# Editing a nanobody against the homeobox protein HD-8

Target, homeobox protein HD-8 from Nosematidae (possibly a single domain of it): MDEKEYDTVIGLLKLKSMNKSQTPHVKSKKTLKQKRILERVFQITSYPSSITQQDISIILNIPQRSVQIWFQNARHKLKNRTNKDELLDDNNEIPPSVLFKLVNDNKI

Starting nanobody: EVQLVESGGGLVQAGGSLRLSCAASGSISISIMQRWYRQAPGKQRELVASINYRGKINYVDSVKGRFTISRDNAENTLYLQMNSLKPEDTAVYYCWDAIDGDGVGQYWGQGTQVTVSS

The site had two characters. Target helices supplied hydrophobic I44, V98 and L102, bordered by R40, Q43 and K101. Beside them ran an acidic target loop carrying D85, D89, D90 and E93, along with L88, N92, I94 and P95. The nanobody's CDR3 faced the helices, CDR2 followed the loop, and CDR1 reached both.

All structures and binding effects here were computed, and none was measured. Each candidate was built on, and compared with, the best design so far, called the template. Edited residues always belong to the nanobody, and numbering is sequential along each chain rather than by an antibody scheme.

## Y53H and R54F

In CDR2, Y53 lay against target E93, I94 and P95, while R54 formed a salt bridge with E93. The candidate ranked lower. H53 only grazed P95, and F54 touched E93 without pairing with its charge. The smaller ring, the missing salt bridge or both may have loosened the hold on the loop.

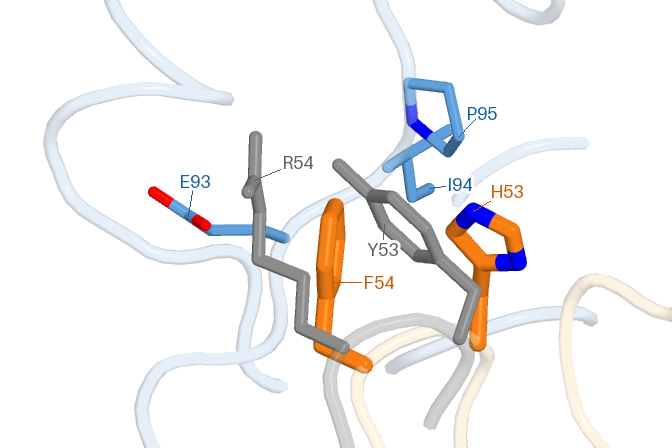
Y53H and R54F beside target E93, I94 and P95, with old side chains gray, new ones orange and target residues blue. Each close-up shows one of several predicted models, with close polar atoms joined by dashes; the text goes by what most predictions agree on, which may be fewer bonds.

## Y59H and W96L

Y59 in CDR2 brushed target L88, and W96 in CDR3 brushed Q43 and I44. The predicted effect was negative. Neither replacement kept a lasting contact, and nanobody R35 and K56 lost their bonds to the acidic loop. The original aromatics may have supported neighboring binder residues more than they gripped the target.

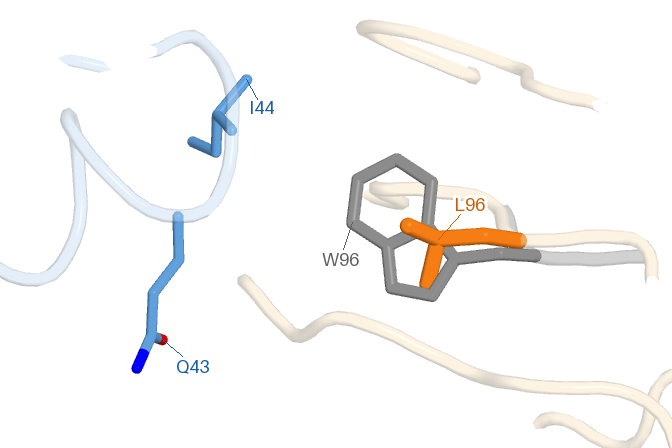
W96L near target Q43 and I44.

## R54L and D100T

R54 paired with target E93, while D100 in CDR3 rested on V98 and formed a salt bridge with K101. This candidate was a poorer predicted binder. L54 still lay against E93, but T100 hardly reached V98 or K101. Giving up complementary charges on both sides of the site probably contributed.

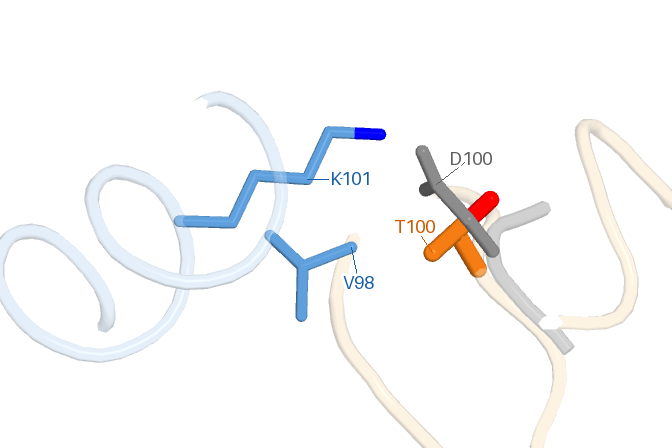
D100T beside target V98 and K101.

## R54Q and V104N

R54 supplied the charge opposite target E93. V104 in CDR3 nestled among V98, K101 and L102, its backbone hydrogen-bonded to R40. The edits were predicted to destabilize the complex severely, and no reliable binding mode emerged. A polar amide would suit valine's largely nonpolar niche poorly, though R54Q could share the blame.

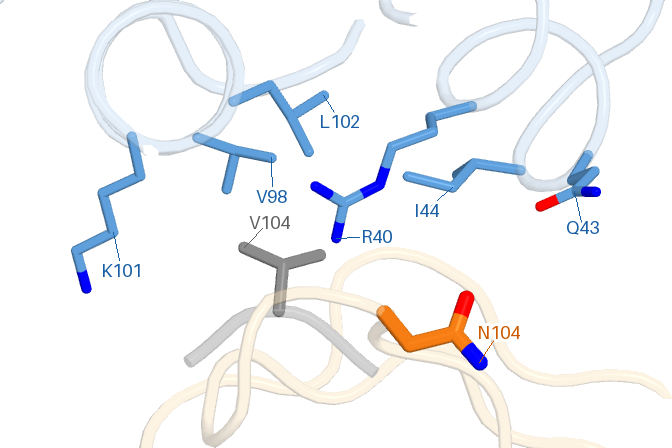
V104N laid onto the template's pose, among target R40, Q43, I44, V98, K101 and L102.

## R35D and Y59V

R35 in CDR1 spanned the site, hydrogen-bonding to the backbone of target I44 and pairing with D89; Y59 merely skimmed L88. The candidate ranked far lower and could not be placed with confidence. Aspartate cannot donate that hydrogen bond and would repel D89, making R35D the likelier cause.

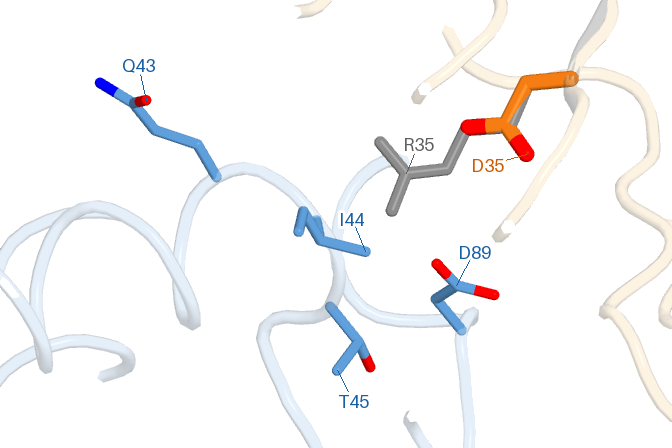
R35D overlaid on the template's pose, with target Q43, I44, T45 and D89.

## Y53K and V104A

Y53 covered target E93 to P95, and V104 filled the niche by V98 and L102. Together the edits were predicted to be strongly deleterious, leaving the binding mode unresolved. Alanine would underfill the niche, and lysine lacks a flat face to set against proline, so both patches may have suffered.

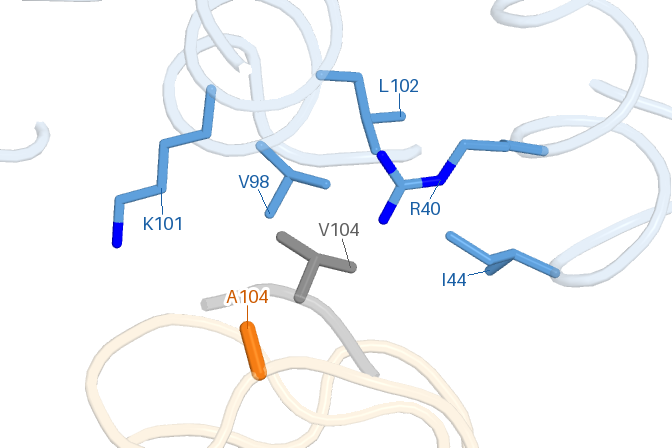
V104A superposed on the template's pose, near target R40, I44, V98, K101 and L102.

## I28T and M33Q

Within CDR1, I28 made no persistent target contact and M33 leaned on N92. The predicted effect was negative. T28 stayed clear, while Q33 hydrogen-bonded to target N92 and the N91 backbone. Nanobody L47 and S50 also gained contacts, but R35 lost its salt bridge to D89 and K56 its backbone bonds to the loop. The new interactions apparently did not repay those displaced.

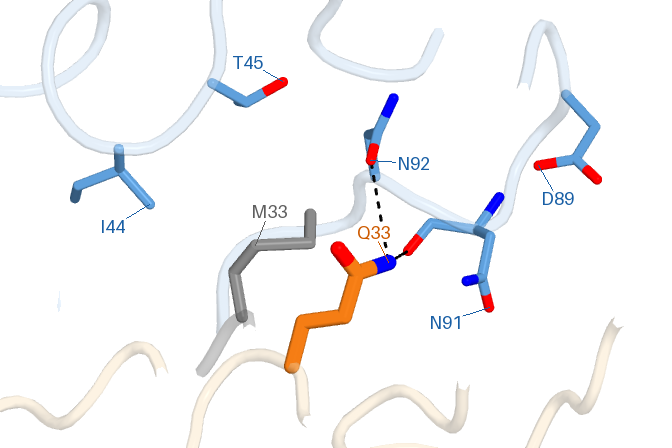
M33Q with target I44, T45, D89, N91 and N92.

## R35Y and N52L

R35 linked target I44 and D89, and N52 in CDR2 hydrogen-bonded to N92. The result was a much poorer predicted binder, with no dependable pose. Tyrosine cannot reproduce arginine's charge pairing and leucine's side chain cannot hydrogen-bond, although their separate costs were unknown.

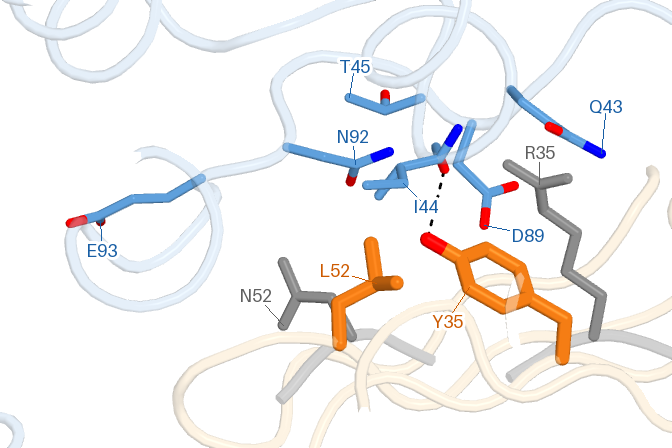
R35Y and N52L with target Q43, I44, T45, D89, N92 and E93.

## Y53W and R54D

Y53 sat along target E93 to P95, with R54 drawn to E93's charge. The candidate ranked below the template. W53 kept contact with E93 and P95 and added a hydrogen bond to the E93 backbone, but D54 put a negative charge close to that glutamate. Repulsion plausibly outweighed anything the larger ring offered.

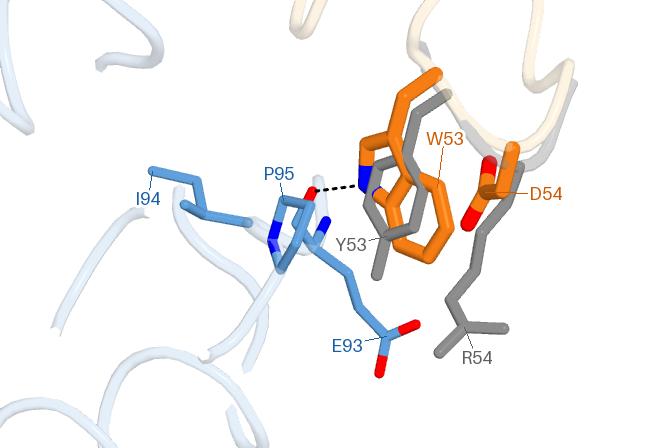
Y53W and R54D against target E93, I94 and P95.

## A98G and D100K

In CDR3, A98 touched target I44 and D100 paired with K101. The predicted effect was strongly negative, and no convincing complex formed. Lysine would face another lysine, while glycine would remove a hydrophobic contact and could make CDR3 more flexible.

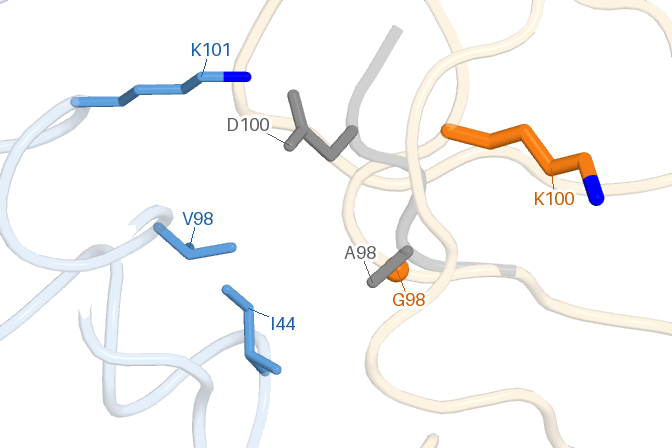
D100K and A98G laid onto the template's pose, with target I44, V98 and K101.

## W96S and Q106E

W96 lightly touched target Q43 and I44, while Q106 in CDR3 lay against Q43 and hydrogen-bonded to it. These edits were predicted to destabilize the complex. S96 lost touch with the target and E106 only skimmed Q43. Less bulk and an added charge probably left this helix poorly covered.

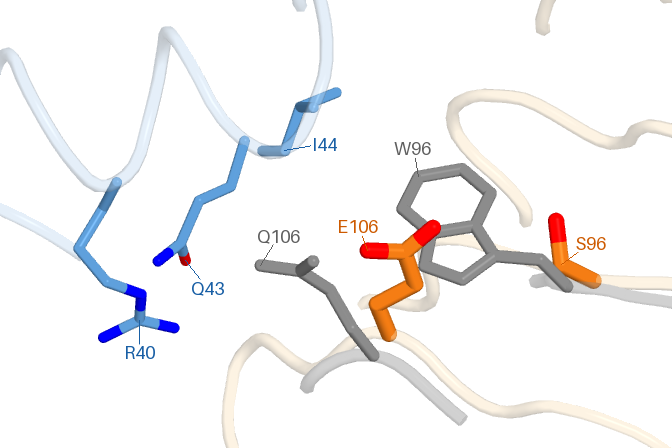
Q106E and W96S near target R40, Q43 and I44.

## R54E and V104A

R54 paired with target E93, and V104 was lodged against V98, K101 and L102. The candidate ranked far lower, with its placement uncertain. Glutamate would repel E93, but V104A had now accompanied large losses with different partner edits, pointing toward the underfilled niche.

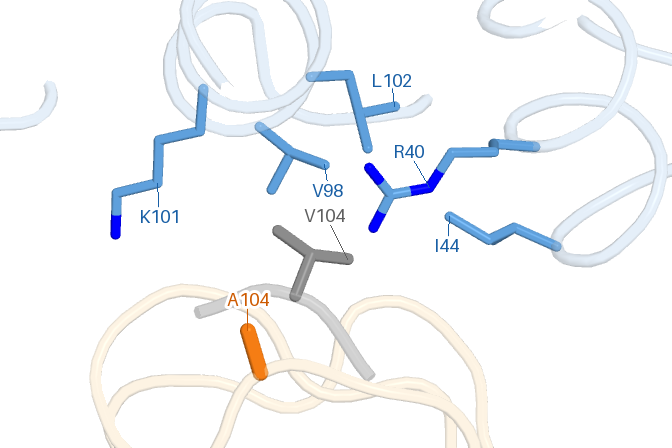
V104A overlaid on the template's pose, with target R40, I44, V98, K101 and L102.

## I32G and D100V

I32 in CDR1 contacted target I44 and V98, and D100 met V98 and K101. The pair was predicted to be deleterious. Neither new residue held the target and the nanobody shifted, bringing its M33 against target I94. Losing hydrophobic bulk and a polar partner for K101 probably let it slide.

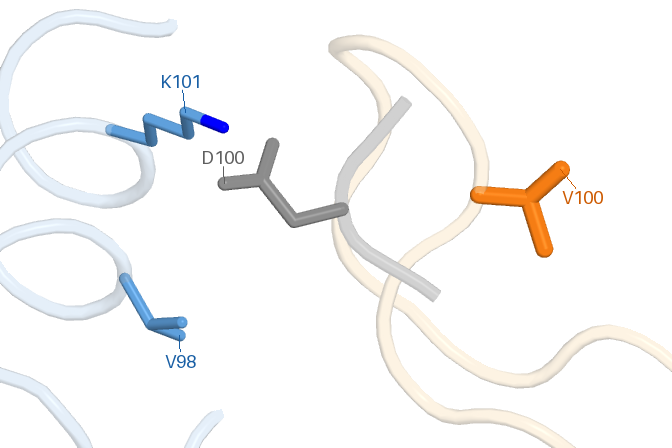
D100V near target V98 and K101.

## Y53L and V104N

Y53 rested on target E93, I94 and P95, and V104 on V98, K101 and L102. This was a far poorer predicted binder, lacking a trustworthy pose. V104N had again accompanied a collapse, consistent with a need for nonpolar bulk there, though the lost aromatic ring may have added to it.

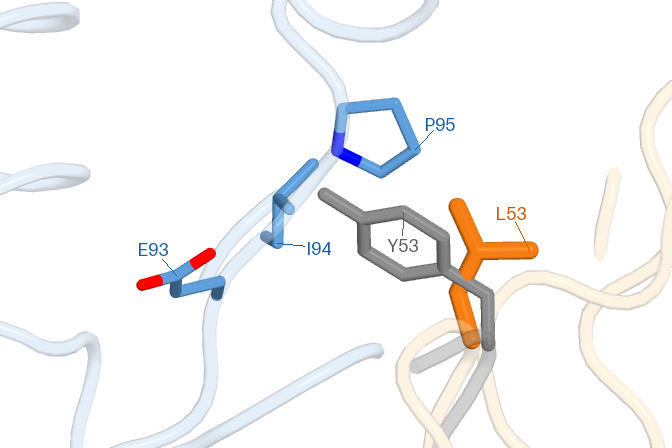
Y53L superposed on the template's pose, beside target E93, I94 and P95.

## G103T and Q106L

In CDR3, G103 had no regular target contact, and Q106 hydrogen-bonded to Q43. The edits were predicted to stabilize the complex, and this candidate became the template. L106 spread across target R40, Q43 and I44, while T103 grazed K101 and D105. Nanobody R35 lost its D89 salt bridge but bonded to the Q43 backbone, W96 settled against Q43, and the G101 backbone bonded to target K101. Broader nonpolar coverage of the helix probably helped, though neither edit was tried alone.

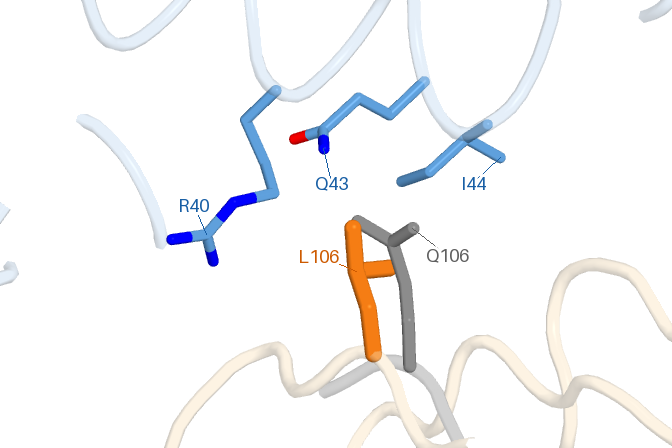
Q106L against target R40, Q43 and I44.

## D100S and G101A

In the new template, D100 touched target V98 and paired with K101, which also bonded to the backbone of nanobody G101. The edits were predicted to be neutral and were not kept. S100 hydrogen-bonded to K101, A101 preserved the backbone bond, and nanobody R35 and S50 re-engaged target D89. A well-placed hydroxyl could apparently stand in for the charge, perhaps aided by those recovered contacts.

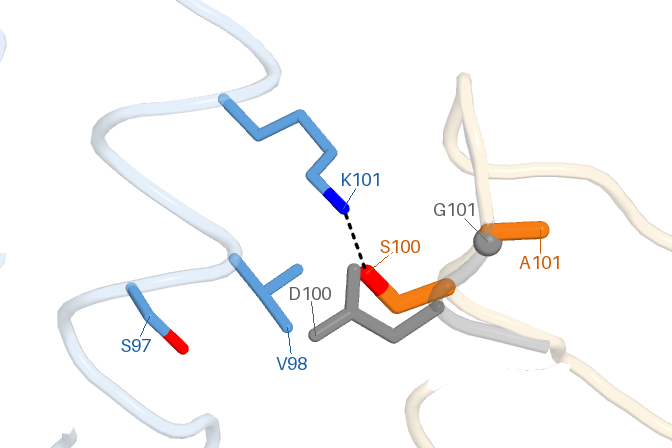
D100S and G101A beside target S97, V98 and K101.

## N52F and K56S

In CDR2, N52 hydrogen-bonded to target N92, and K56 now formed a salt bridge with D90. The candidate ranked higher and became the template, retaining T103 and L106. F52 lay across N92 and I94, and S56 hydrogen-bonded to D90. Nanobody N58 engaged target L88, and R35 regained its salt bridge with D89. The ring likely exploited the loop's hydrophobic surface while the shorter serine let it sit closer, but their contributions could not be separated.

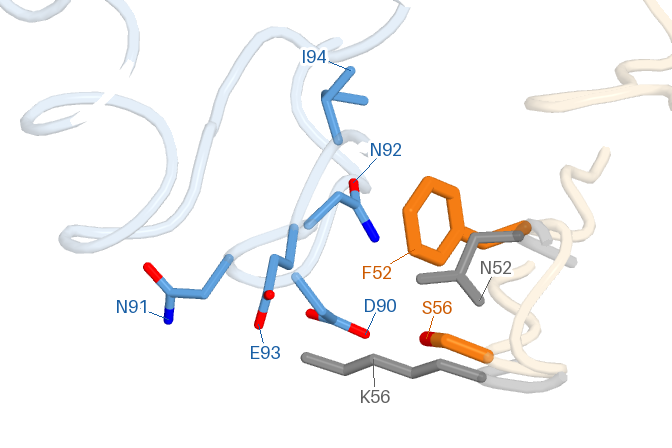
K56S and N52F along target D90, N91, N92, E93 and I94.

## R35I and R54K

R35 now bonded to the backbone of target Q43 and I44 and paired with D89, whereas R54 scarcely reached E93. The predicted effect was sharply negative, with no credible pose. Since R54K conserved the charge at a marginal contact, removing R35's polar network was the likelier cause.

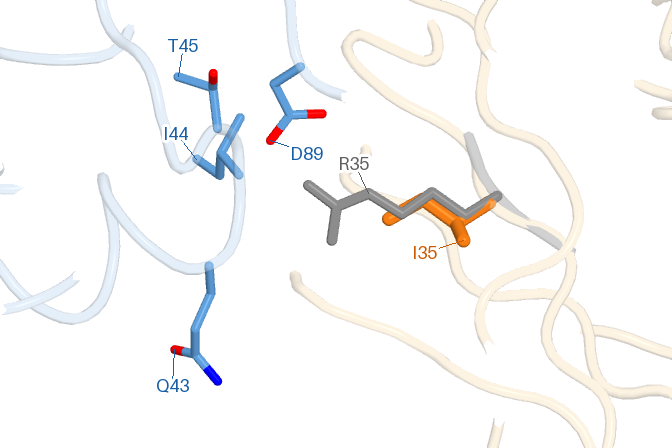
R35I laid onto the template's pose, with target Q43, I44, T45 and D89.

## S56T and D100G

S56 hydrogen-bonded to target D90, while D100 lay against V98 and paired with K101. The edits were predicted to be highly deleterious, and the nanobody could not be reliably positioned. Glycine offers K101 no side-chain partner and may have loosened CDR3; threonine's extra methyl could also have crowded the target loop.

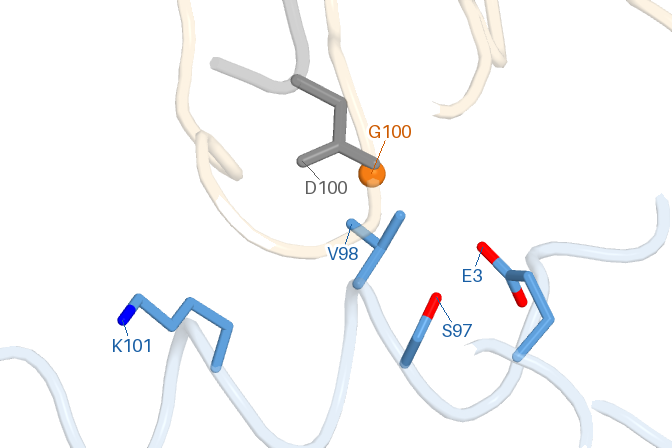
D100G overlaid on the template's pose, with target E3, S97, V98 and K101.

## The resulting design

The best design carried N52F, K56S, G103T and Q106L. It ranked far above the starting nanobody, and its interface was predicted with confidence.

Its sequence: EVQLVESGGGLVQAGGSLRLSCAASGSISISIMQRWYRQAPGKQRELVASIFYRGSINYVDSVKGRFTISRDNAENTLYLQMNSLKPEDTAVYYCWDAIDGDTVGLYWGQGTQVTVSS

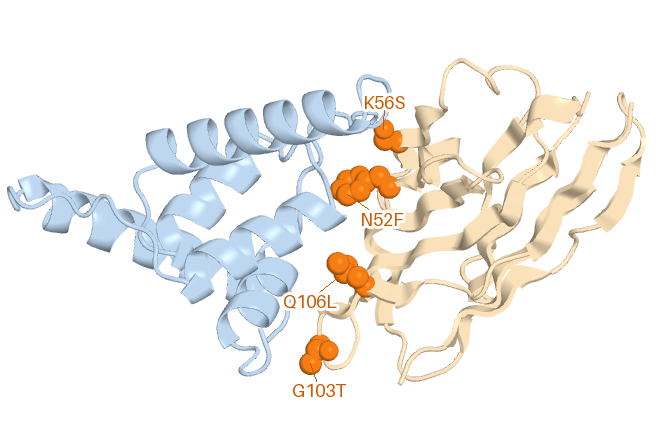
The whole final complex, with the target pale blue, the nanobody pale orange and side chains that differ from the start as orange spheres.

## What HD-8 wants from a binder

Because edits came in pairs, the preferences at individual positions were inferences. Against the helices, the predictions favored hydrophobic side chains: nanobody V104 among target V98, K101 and L102, and L106 across R40, Q43 and I44, supported by I32, A98 and W96. At binder position 100, they favored aspartate opposite target K101, with serine tolerated alongside G101A.

Between helix and loop, the predictions favored the nanobody's R35, which reached both the target's Q43 and I44 backbone and D89. Along the loop, they favored aromatics at binder positions 52 and 53, over target I94 and P95, and small polar S56 and N58 near D90.

The predictions argued against replacing nanobody R35, shrinking V104 or making it polar, stripping away the side chain at 100, and placing like charges opposite target D89, E93 or K101. Nor did they reward hydrogen bonds for their own sake: both predicted gains traded a polar side chain for broader hydrophobic contact.